# Tuning a nanobody against a Pedobacter cold-shock protein

The target is a cold-shock protein from Pedobacter.

Target sequence: MRTGTILSFNKLAGVGILKDLNNQTIRFHTENTKLLPLRGDVVSFDIGFVNRSLVATNLKVVTKSISANI

Starting nanobody, numbered sequentially along the chain: EVQLVESGGGLVQPGGSLRLSCAASGRTSDDLLEAWFRQAPGQEREFVAGIVIFIGRTLYADSVRGRFTNSRDNSKNTLYLQMNSLRAEDTAVYYCAAANVFGNINVDKAESYKYWGQGTLVTVSS

In silico complex, binder last:
């Protein structure tokens, strides 16, 4: 499990990029229309592959102990 | 710098089929969204179809869904638009366009796209 910050998300295309803790950009995609990551969200993710390209998978928004995504 | 060259336009009867090609060259990237737009006389450029290269995801305008198929040969950096069941209202100049999908872009808006081909004319007429 890794942690990063959302840099962009295109809802129609269903793709985005995040930046990991080492300041490296990682692409991601989602088929889940209810997962709408916003720029600046901190997420946890796993590493996967699409067409031999490294991607972030299993994205989850990291929540604080007060249970708000703020 | 990305260069786009369309080909395959022509005259076809209603109900017919045509395949357009868009050859991409220069500093191409898997970060691109490649799209087809069309422009009929007196109209603005209209989004037709797109492909998000790194995942191969295709997107379609409602007016062409089920009739047109967008595909890509990644080894040739060539985008294809297979147009079936053509109608007179499909008559337009068809443009290939590209933009970085991770930029702040609207997929279906021509002003979001940085790179454009010169267009290929498709005429659907009896």
């Amino acid at each position: 499990m890794r942690t990063g910050t959302i840099l962009s998300f295109n809802k129609l295309a269903g793709v985005g990029i995040l930046k990991d803790l080492n300041n490296q950009t990682i692409r991601f995609h989602t088929e889940n229309t209810k997962l709408l990551p916003l720029r600046g969200d901190v997420v946890s993710f796993d590493i996967g592959f699409v067409n031999r390209s490294l991607v972030a998978t299993n994205l989850k928004v990291v929540t604080k102990s007060i249970s708000a995504n703020i | 710098e990305v260069q786009l060259v369309e080909s395959g336009g022509g005259l076809v009867q209603p109900g017919g089929s045509l395949r357009l090609s868009c050859a991409a060259s220069g500093r191409t990237s898997d970060d691109l969204l490649e799209a087809w737009f069309r422009q009929a006389p007196g109209q603005e450029r209209e989004f037709v179809a797109g492909i998000v290269i790194f995942i191969g995801r295709t997107l379609y305008a409602d007016s062409v869904r089920g009739r047109f198929t967008n595909s890509r040969d990644n080894s040739k950096n060539t985008l294809y638009l297979q147009m079936n069941s053509l109608r007179a209202e499909d008559t337009a100049v068809y443009y290939c366009a590209a933009a970085n999908v991770f930029g702040n872009i609207n997929v279906d808006k021509a002003e979001s796209y940085k790179y454009w081909g010169q267009g290929t004319l498709v005429t659907v007429s009896s």

Every structure here, and every verdict on whether binding rises, falls or stays put, is computed rather than measured.

## CDR3 at the target's L12 loop

The first candidate is V107N, at a binder CDR3 valine that rests against target L12. If we introduce it, the prediction is roughly steady binding, so the starting design remains the running best. The asparagine keeps the L12 contact and hydrogen-bonds to target N10. Meanwhile, the backbone bond to N10 passes from binder I105 to V101, and binder V52 loses target A13. The gains and losses plausibly cancel.

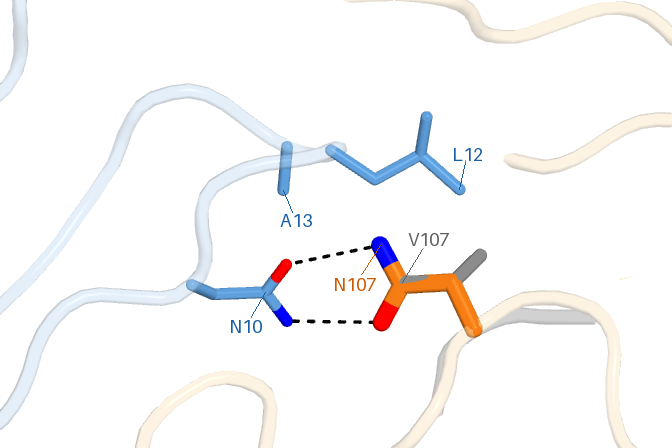
V107N beside target N10, L12 and A13, with the old side chain gray, the new one orange and target residues blue. Only one of the repeated predictions is pictured each time, with dashes for its possible hydrogen bonds; the description keeps to bonds found in a majority of the models.

## CDR2 and the surface around target V15

I55V shortens a binder isoleucine that lies against target V15, H29 and V50. Here's the takeaway: predicted binding deteriorates sharply. The variant has no reliable placement on the target, so there are no new contacts to read. Valine is just one carbon smaller, which suggests that this patch needs the full reach of isoleucine.

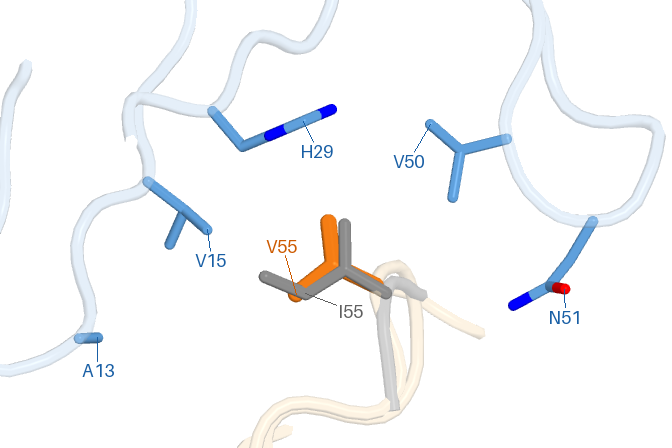
I55V laid onto the earlier design's pose, near target V15, H29 and V50.

G56D puts a charged side chain on a binder glycine that only grazes target N51. The predicted effect on binding is unfavorable. The nanobody shifts, and the aspartate finds no lasting partner. Glycine allows backbone angles that other residues resist, so CDR2 may need it to hold its shape.

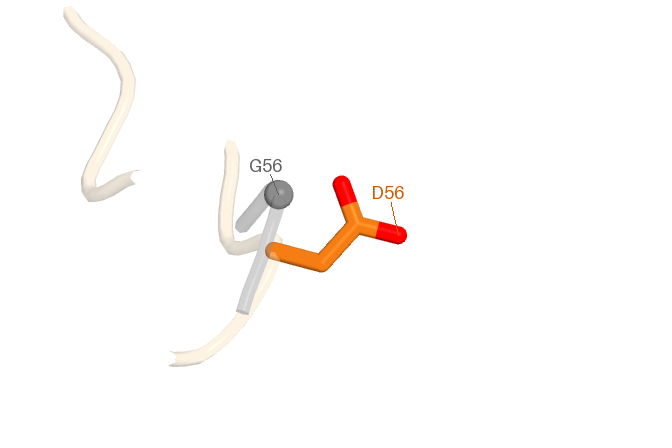
G56D, with the old binder laid onto the new pose and no target residue close enough to draw.

Next is F54Y+L59V+V107I. Binder F54 sits against target V15, R27 and V55, with a backbone hydrogen bond to N51. Binder L59 skims target L12 and A13, and binder V107 leans on L12. With these mutations, we expect looser binding.

The tyrosine contacts target R27, V50, S53 and V55 and hydrogen-bonds to the F28 backbone, while both other new residues meet target L12. Further contacts form with target N10, L12 and R27, but binder V52 loses target A13, and binder positions 54, 55 and 101 all lose target V15. Uncovering that hydrophobic residue may outweigh the gains around it.

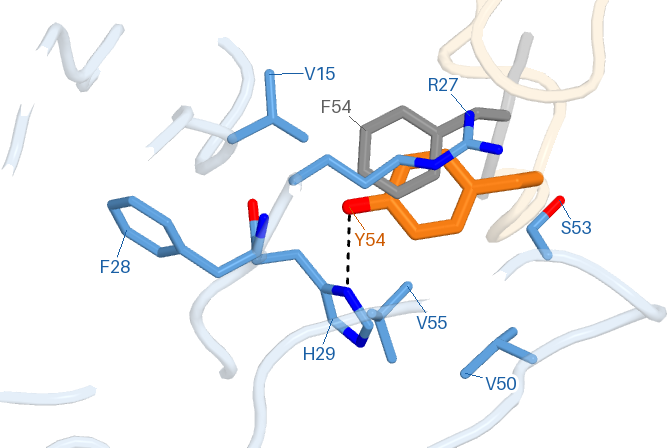
F54Y among target V15, R27, F28, V50, S53 and V55.

R57K replaces a binder arginine that forms a salt bridge with target E31 and hydrogen-bonds to the backbone of target A13 and G14. The takeaway is that predicted binding improves, and this candidate becomes the running best. Lysine keeps the salt bridge, lies against E31 and bonds to the target L12 backbone instead. Binder I55 also trades target V50 for E31. The slimmer charged tip probably fits more easily between the loop and the glutamate.

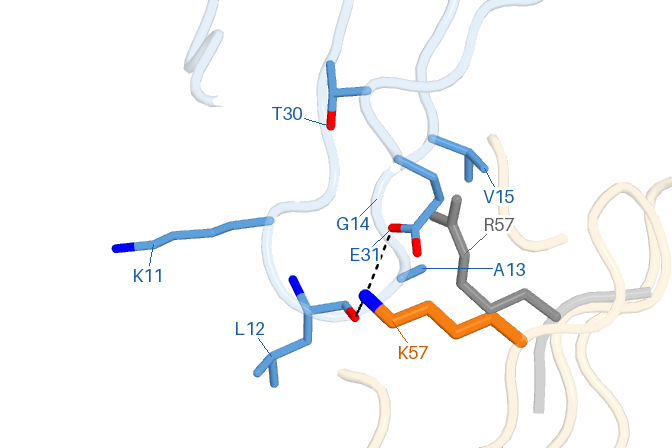
R57K with target L12, A13, G14 and E31.

## CDR1 and CDR2 around target R27

With K57 carried forward, D30P changes a binder CDR1 aspartate that only brushes target R27. Its computed effect on binding is essentially null, and it is not kept. The proline makes no persistent contact, so the charge at this peripheral position appears to contribute little.

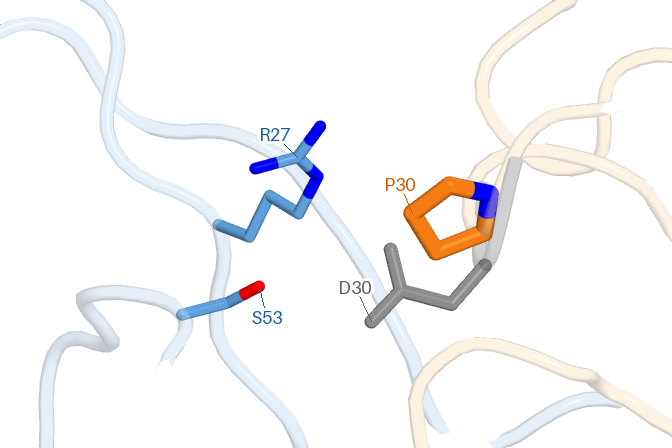
D30P near target R27 and S53.

F54L+V107N changes the binder ring that now covers target V15, R27, V50 and V55, along with the valine on target L12. If we introduce the pair, the prediction is looser binding. Binder N107 hydrogen-bonds to target N10, but the leucine makes only glancing contacts, and binder I55 and K57 lose target E31, salt bridge included. A smaller residue at 54 may leave CDR2 less firmly seated in this background.

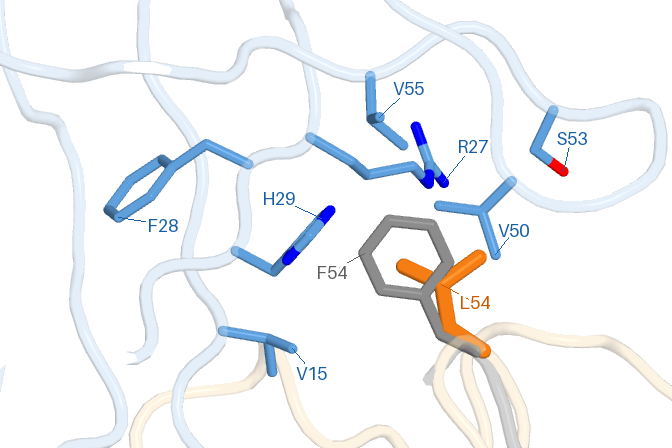
F54L facing target V15, R27, V50, S53 and V55.

D30S+F54M+V101G alters the binder aspartate near target R27, the same aromatic ring, and a CDR3 valine resting on target V15. Here, modelled binding deteriorates severely, and no dependable bound arrangement emerges. Thinning the cover over V15 from both CDR2 and CDR3 is a plausible cause, though the mutations cannot be judged separately.

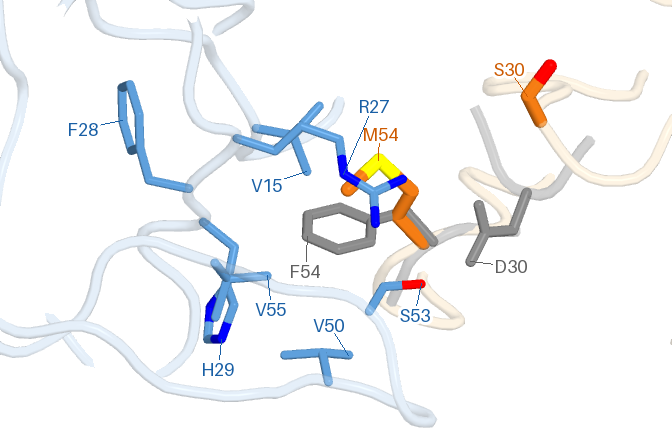
F54M and D30S laid onto the earlier design's pose, near target V15, R27, V50 and V55.

F54Q+I105L+V107I makes binder position 54 polar. It also changes binder I105, which has a backbone hydrogen bond to target N10, and binder V107, which contacts target L12. The predicted effect is strongly unfavorable, and the geometry of the complex is uncertain. Glutamine probably suits a valine-rich patch poorly, but the CDR3 mutations may share the blame.

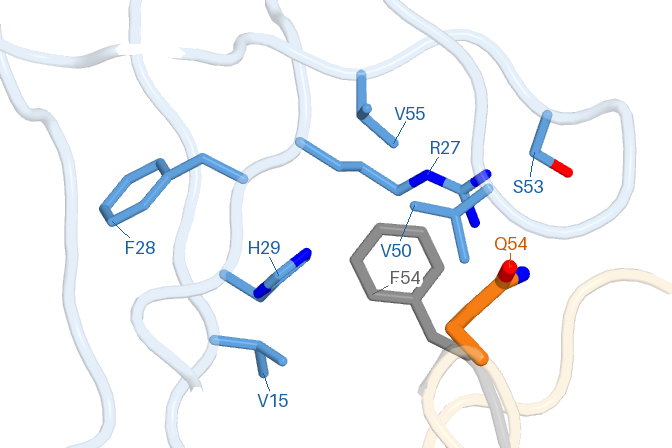
F54Q laid onto the earlier design's pose, beside target V15, R27, V50 and V55.

F54L now comes alone, removing the binder's ring from target V15, R27, V50 and V55. If we make this swap, we expect much looser binding. The nanobody cannot be placed with any certainty. Leucine is still hydrophobic, so in this background the ring's breadth seems to matter.

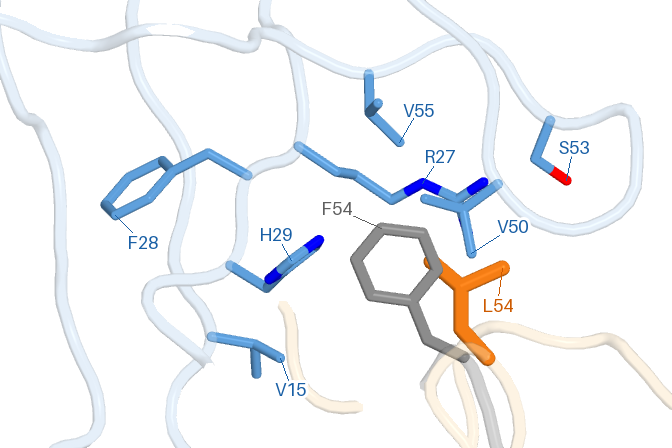
F54L laid onto the earlier design's pose, with target V15, R27, V50 and V55.

D30P+F54L+N104D combines that same ring replacement with mutations at binder D30, on the fringe of target R27, and binder N104, which has no regular target partner. Here's the takeaway: predicted binding improves, and all three mutations join K57 in the running best.

Binder L54 settles against target R27 and V50, binder P30 grazes target S53, and binder D104 still lacks a partner. These contacts don't explain the gain. Since D30P alone is neutral and F54L alone is very damaging, the result seems to depend on the combination, perhaps through loop shape. N104D is never tested by itself, so it cannot take sole credit.

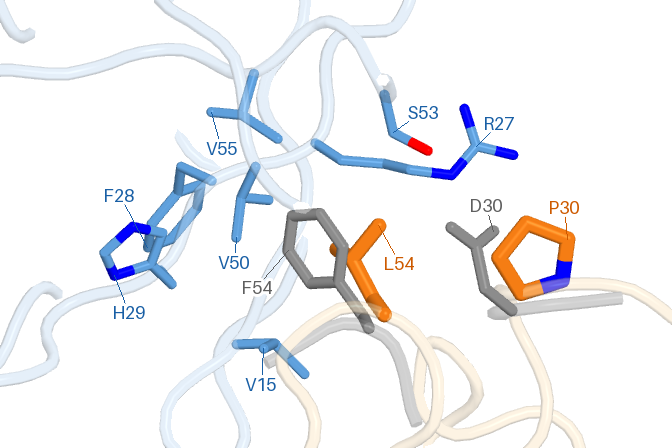
F54L and D30P near target R27, V50 and S53.

## CDR2 and CDR3 across the target's strands

Next comes I53K+I55V+F102L. Binder I53 lightly touches target N51, binder I55 meets target V15, H29 and E31, and binder F102 spreads over target V15, G16, I17 and R27. The computed effect on binding is highly unfavorable, with no trustworthy placement. I55V is already costly alone in the starting design, and losing the flat ring over G16 may add to the damage.

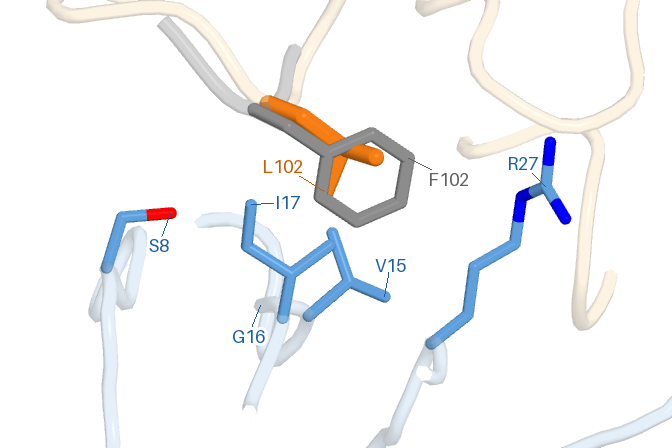
F102L with target S8, V15, G16, I17 and R27.

K57F+L59I+F102V replaces the binder lysine that links target E31 and the L12 backbone, the leucine now resting on target L12, and the ring over target G16. With these in place, the prediction is far looser binding. The nanobody sits in a different pose, with F57 against target Q24, I26 and L54, and I59 against target I47. Binder V102 holds nothing consistently. Removing a salt bridge and an aromatic anchor together likely leaves too little to specify the original site.

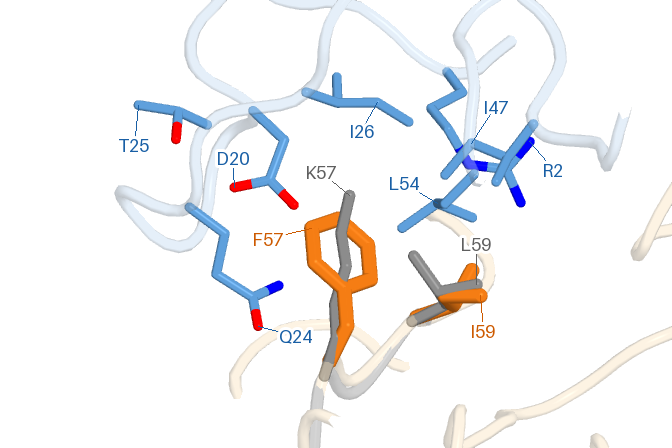
K57F and L59I, with the old binder laid onto the new pose, near target Q24, I26, I47 and L54.

L54F+K57R restores two starting residues. Going in, binder L54 contacts target R27 and V50, and binder K57 holds target E31 and the L12 backbone. The upshot is that predicted binding deteriorates. The phenylalanine regains target V15, V55 and the backbone bond to N51. The arginine keeps the salt bridge and returns to the target A13 and G14 backbone, but neither it nor binder I55 lies snugly against E31. That fits the earlier preference for lysine, although this pair isolates neither mutation.

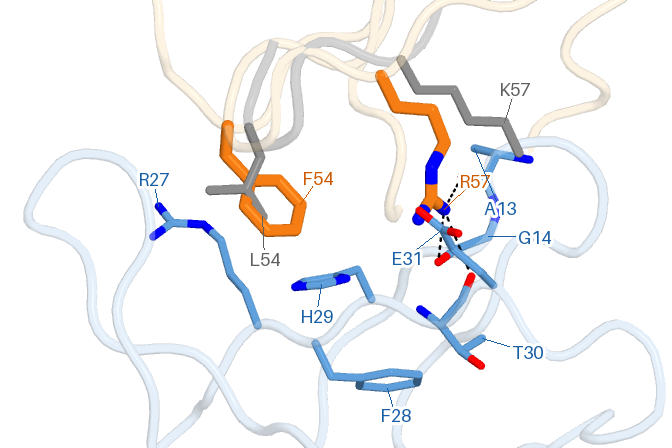
L54F and K57R with target A13, G14, R27 and E31.

I55R puts a long, charged side chain where the binder's isoleucine meets target V15, H29 and E31. Its modelled effect on binding is strongly unfavorable, and no convincing complex forms. Although E31 offers an opposite charge nearby, the site probably needs a compact hydrophobic shape, with valine too short and arginine too long and polar.

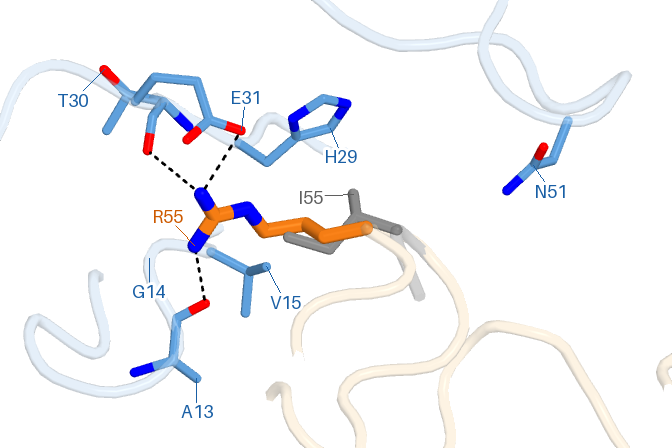
I55R near target V15, H29 and E31.

D31S+V52M+F102V involves binder D31, salt-bridged to target R27; binder V52, against target A13 and V15; and binder F102, over target V15, G16, I17 and R27. If we introduce all three, we expect much weaker binding. The bound position is left unresolved. R27 would lose both a charge partner and a neighboring ring, and methionine may crowd V15, but any of these could dominate.

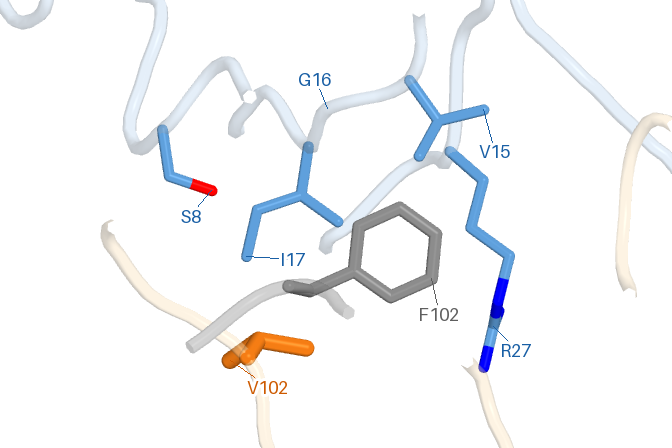
F102V laid onto the earlier design's pose, over target V15, G16, I17 and R27.

L54I+G56I+K57L changes the binder leucine on target R27 and V50, a glycine with no lasting contact, and the lysine paired with target E31. The takeaway here is that computed binding deteriorates greatly, with no credible pose to inspect. Extra hydrophobic bulk apparently cannot replace the salt bridge and the glycine's backbone freedom.

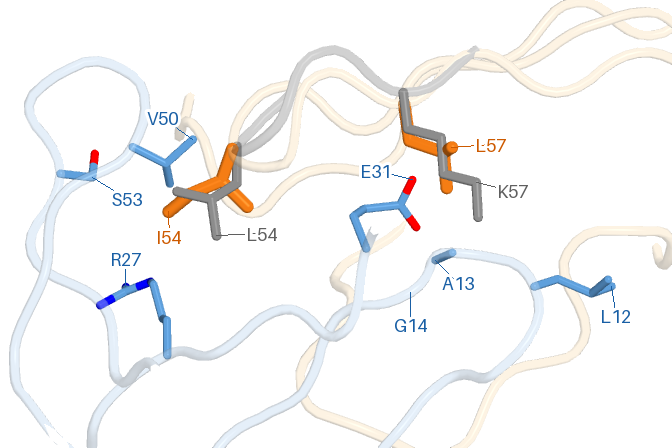
K57L and L54I laid onto the earlier design's pose, near target L12, R27, E31 and V50.

## The CDR1 flank and the target's N10 edge

T28I+V107N pairs a mutation at binder T28, which has no consistent target contact, with one at the binder valine on target L12. The predicted effect on binding is favorable, and both enter the running best.

Binder I28 finds no steady partner, while binder N107 hydrogen-bonds to target N10. The backbone bond to N10 again moves from binder I105 to V101. Binder P30 gains target R27 and binder L54 gains target V15, though binder L59 leaves target L12. Better overall seating is a plausible reason. V107N alone is neutral in the starting design, so the gain may depend on T28I or on the mutations already carried forward.

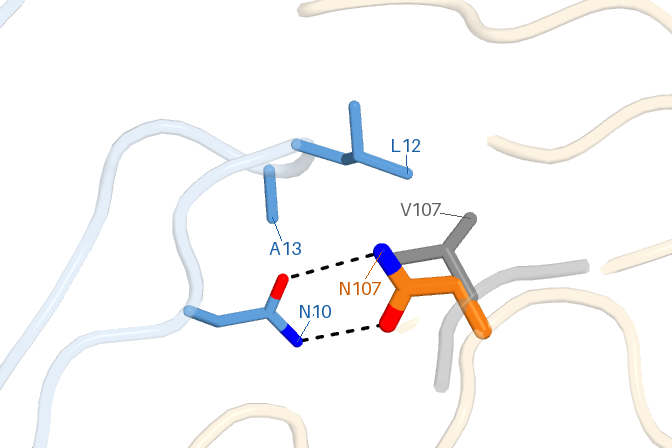
V107N beside target N10, L12 and A13.

P30S+I55V+N107P changes binder P30, against target R27; binder I55, now against target V15, H29, E31 and V50; and binder N107, bonded to target N10. If we introduce these, the prediction is far looser binding.

The serine only skims target S53, and the valine keeps V15 and H29 but misses E31 and V50. The proline touches target N10 and L12 without the hydrogen bond, and the backbone bond to N10 reverts from binder V101 to I105. Binder L54 also loses target V15, and binder K57 loses its salt bridge. This supports the idea that position 55 needs reach, though the other mutations may contribute.

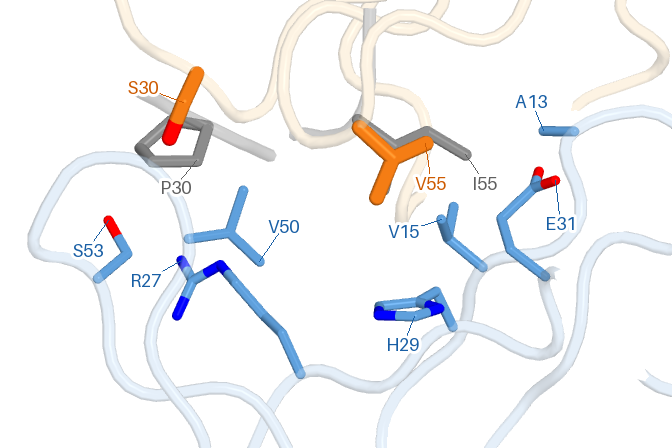
I55V and P30S with target V15, R27, H29, E31, V50 and S53.

## The interface as a whole

The best design overall carries T28I+D30P+F54L+R57K+N104D+V107N. It is predicted to bind far better than the start, and its interface is modelled with confidence.

Final sequence: EVQLVESGGGLVQPGGSLRLSCAASGRISPDLLEAWFRQAPGQEREFVAGIVILIGKTLYADSVRGRFTNSRDNSKNTLYLQMNSLRAEDTAVYYCAAANVFGDINNDKAESYKYWGQGTLVTVSS

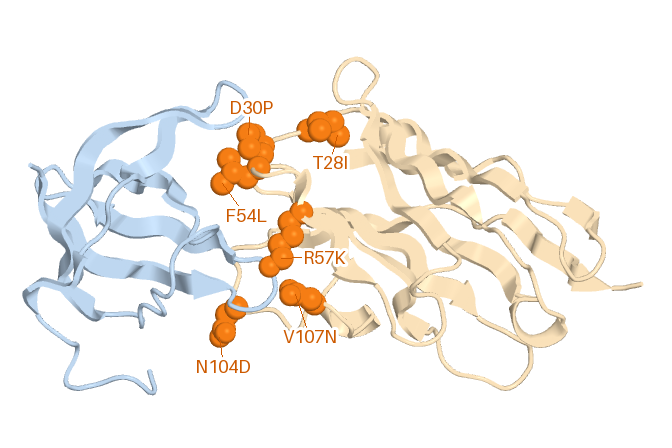
The whole final complex, with the target pale blue, the binder pale orange and side chains that differ from the start as orange spheres.

The predictions favor close hydrophobic cover over target V15 and its neighbors, supplied by binder V52, L54, I55, V101 and F102. Isoleucine at 55 has the clearest support, since both single replacements fare very badly. An aromatic ring at 102 also looks important, although it is only ever changed alongside other residues. Position 54 favors a hydrophobic side chain whose best size depends on context, and leucine comes out ahead only in the company of P30 and D104.

Around that core, the predictions favor matched polar partners: binder D31 for target R27, lysine at binder 57 for target E31 and the L12 backbone, and, in the final background, asparagine at binder 107 for target N10. They also favor keeping glycine at binder 56. They argue against shortening or charging binder position 55, shrinking 102, making 57 hydrophobic, and adding peripheral contacts at the cost of uncovering target V15.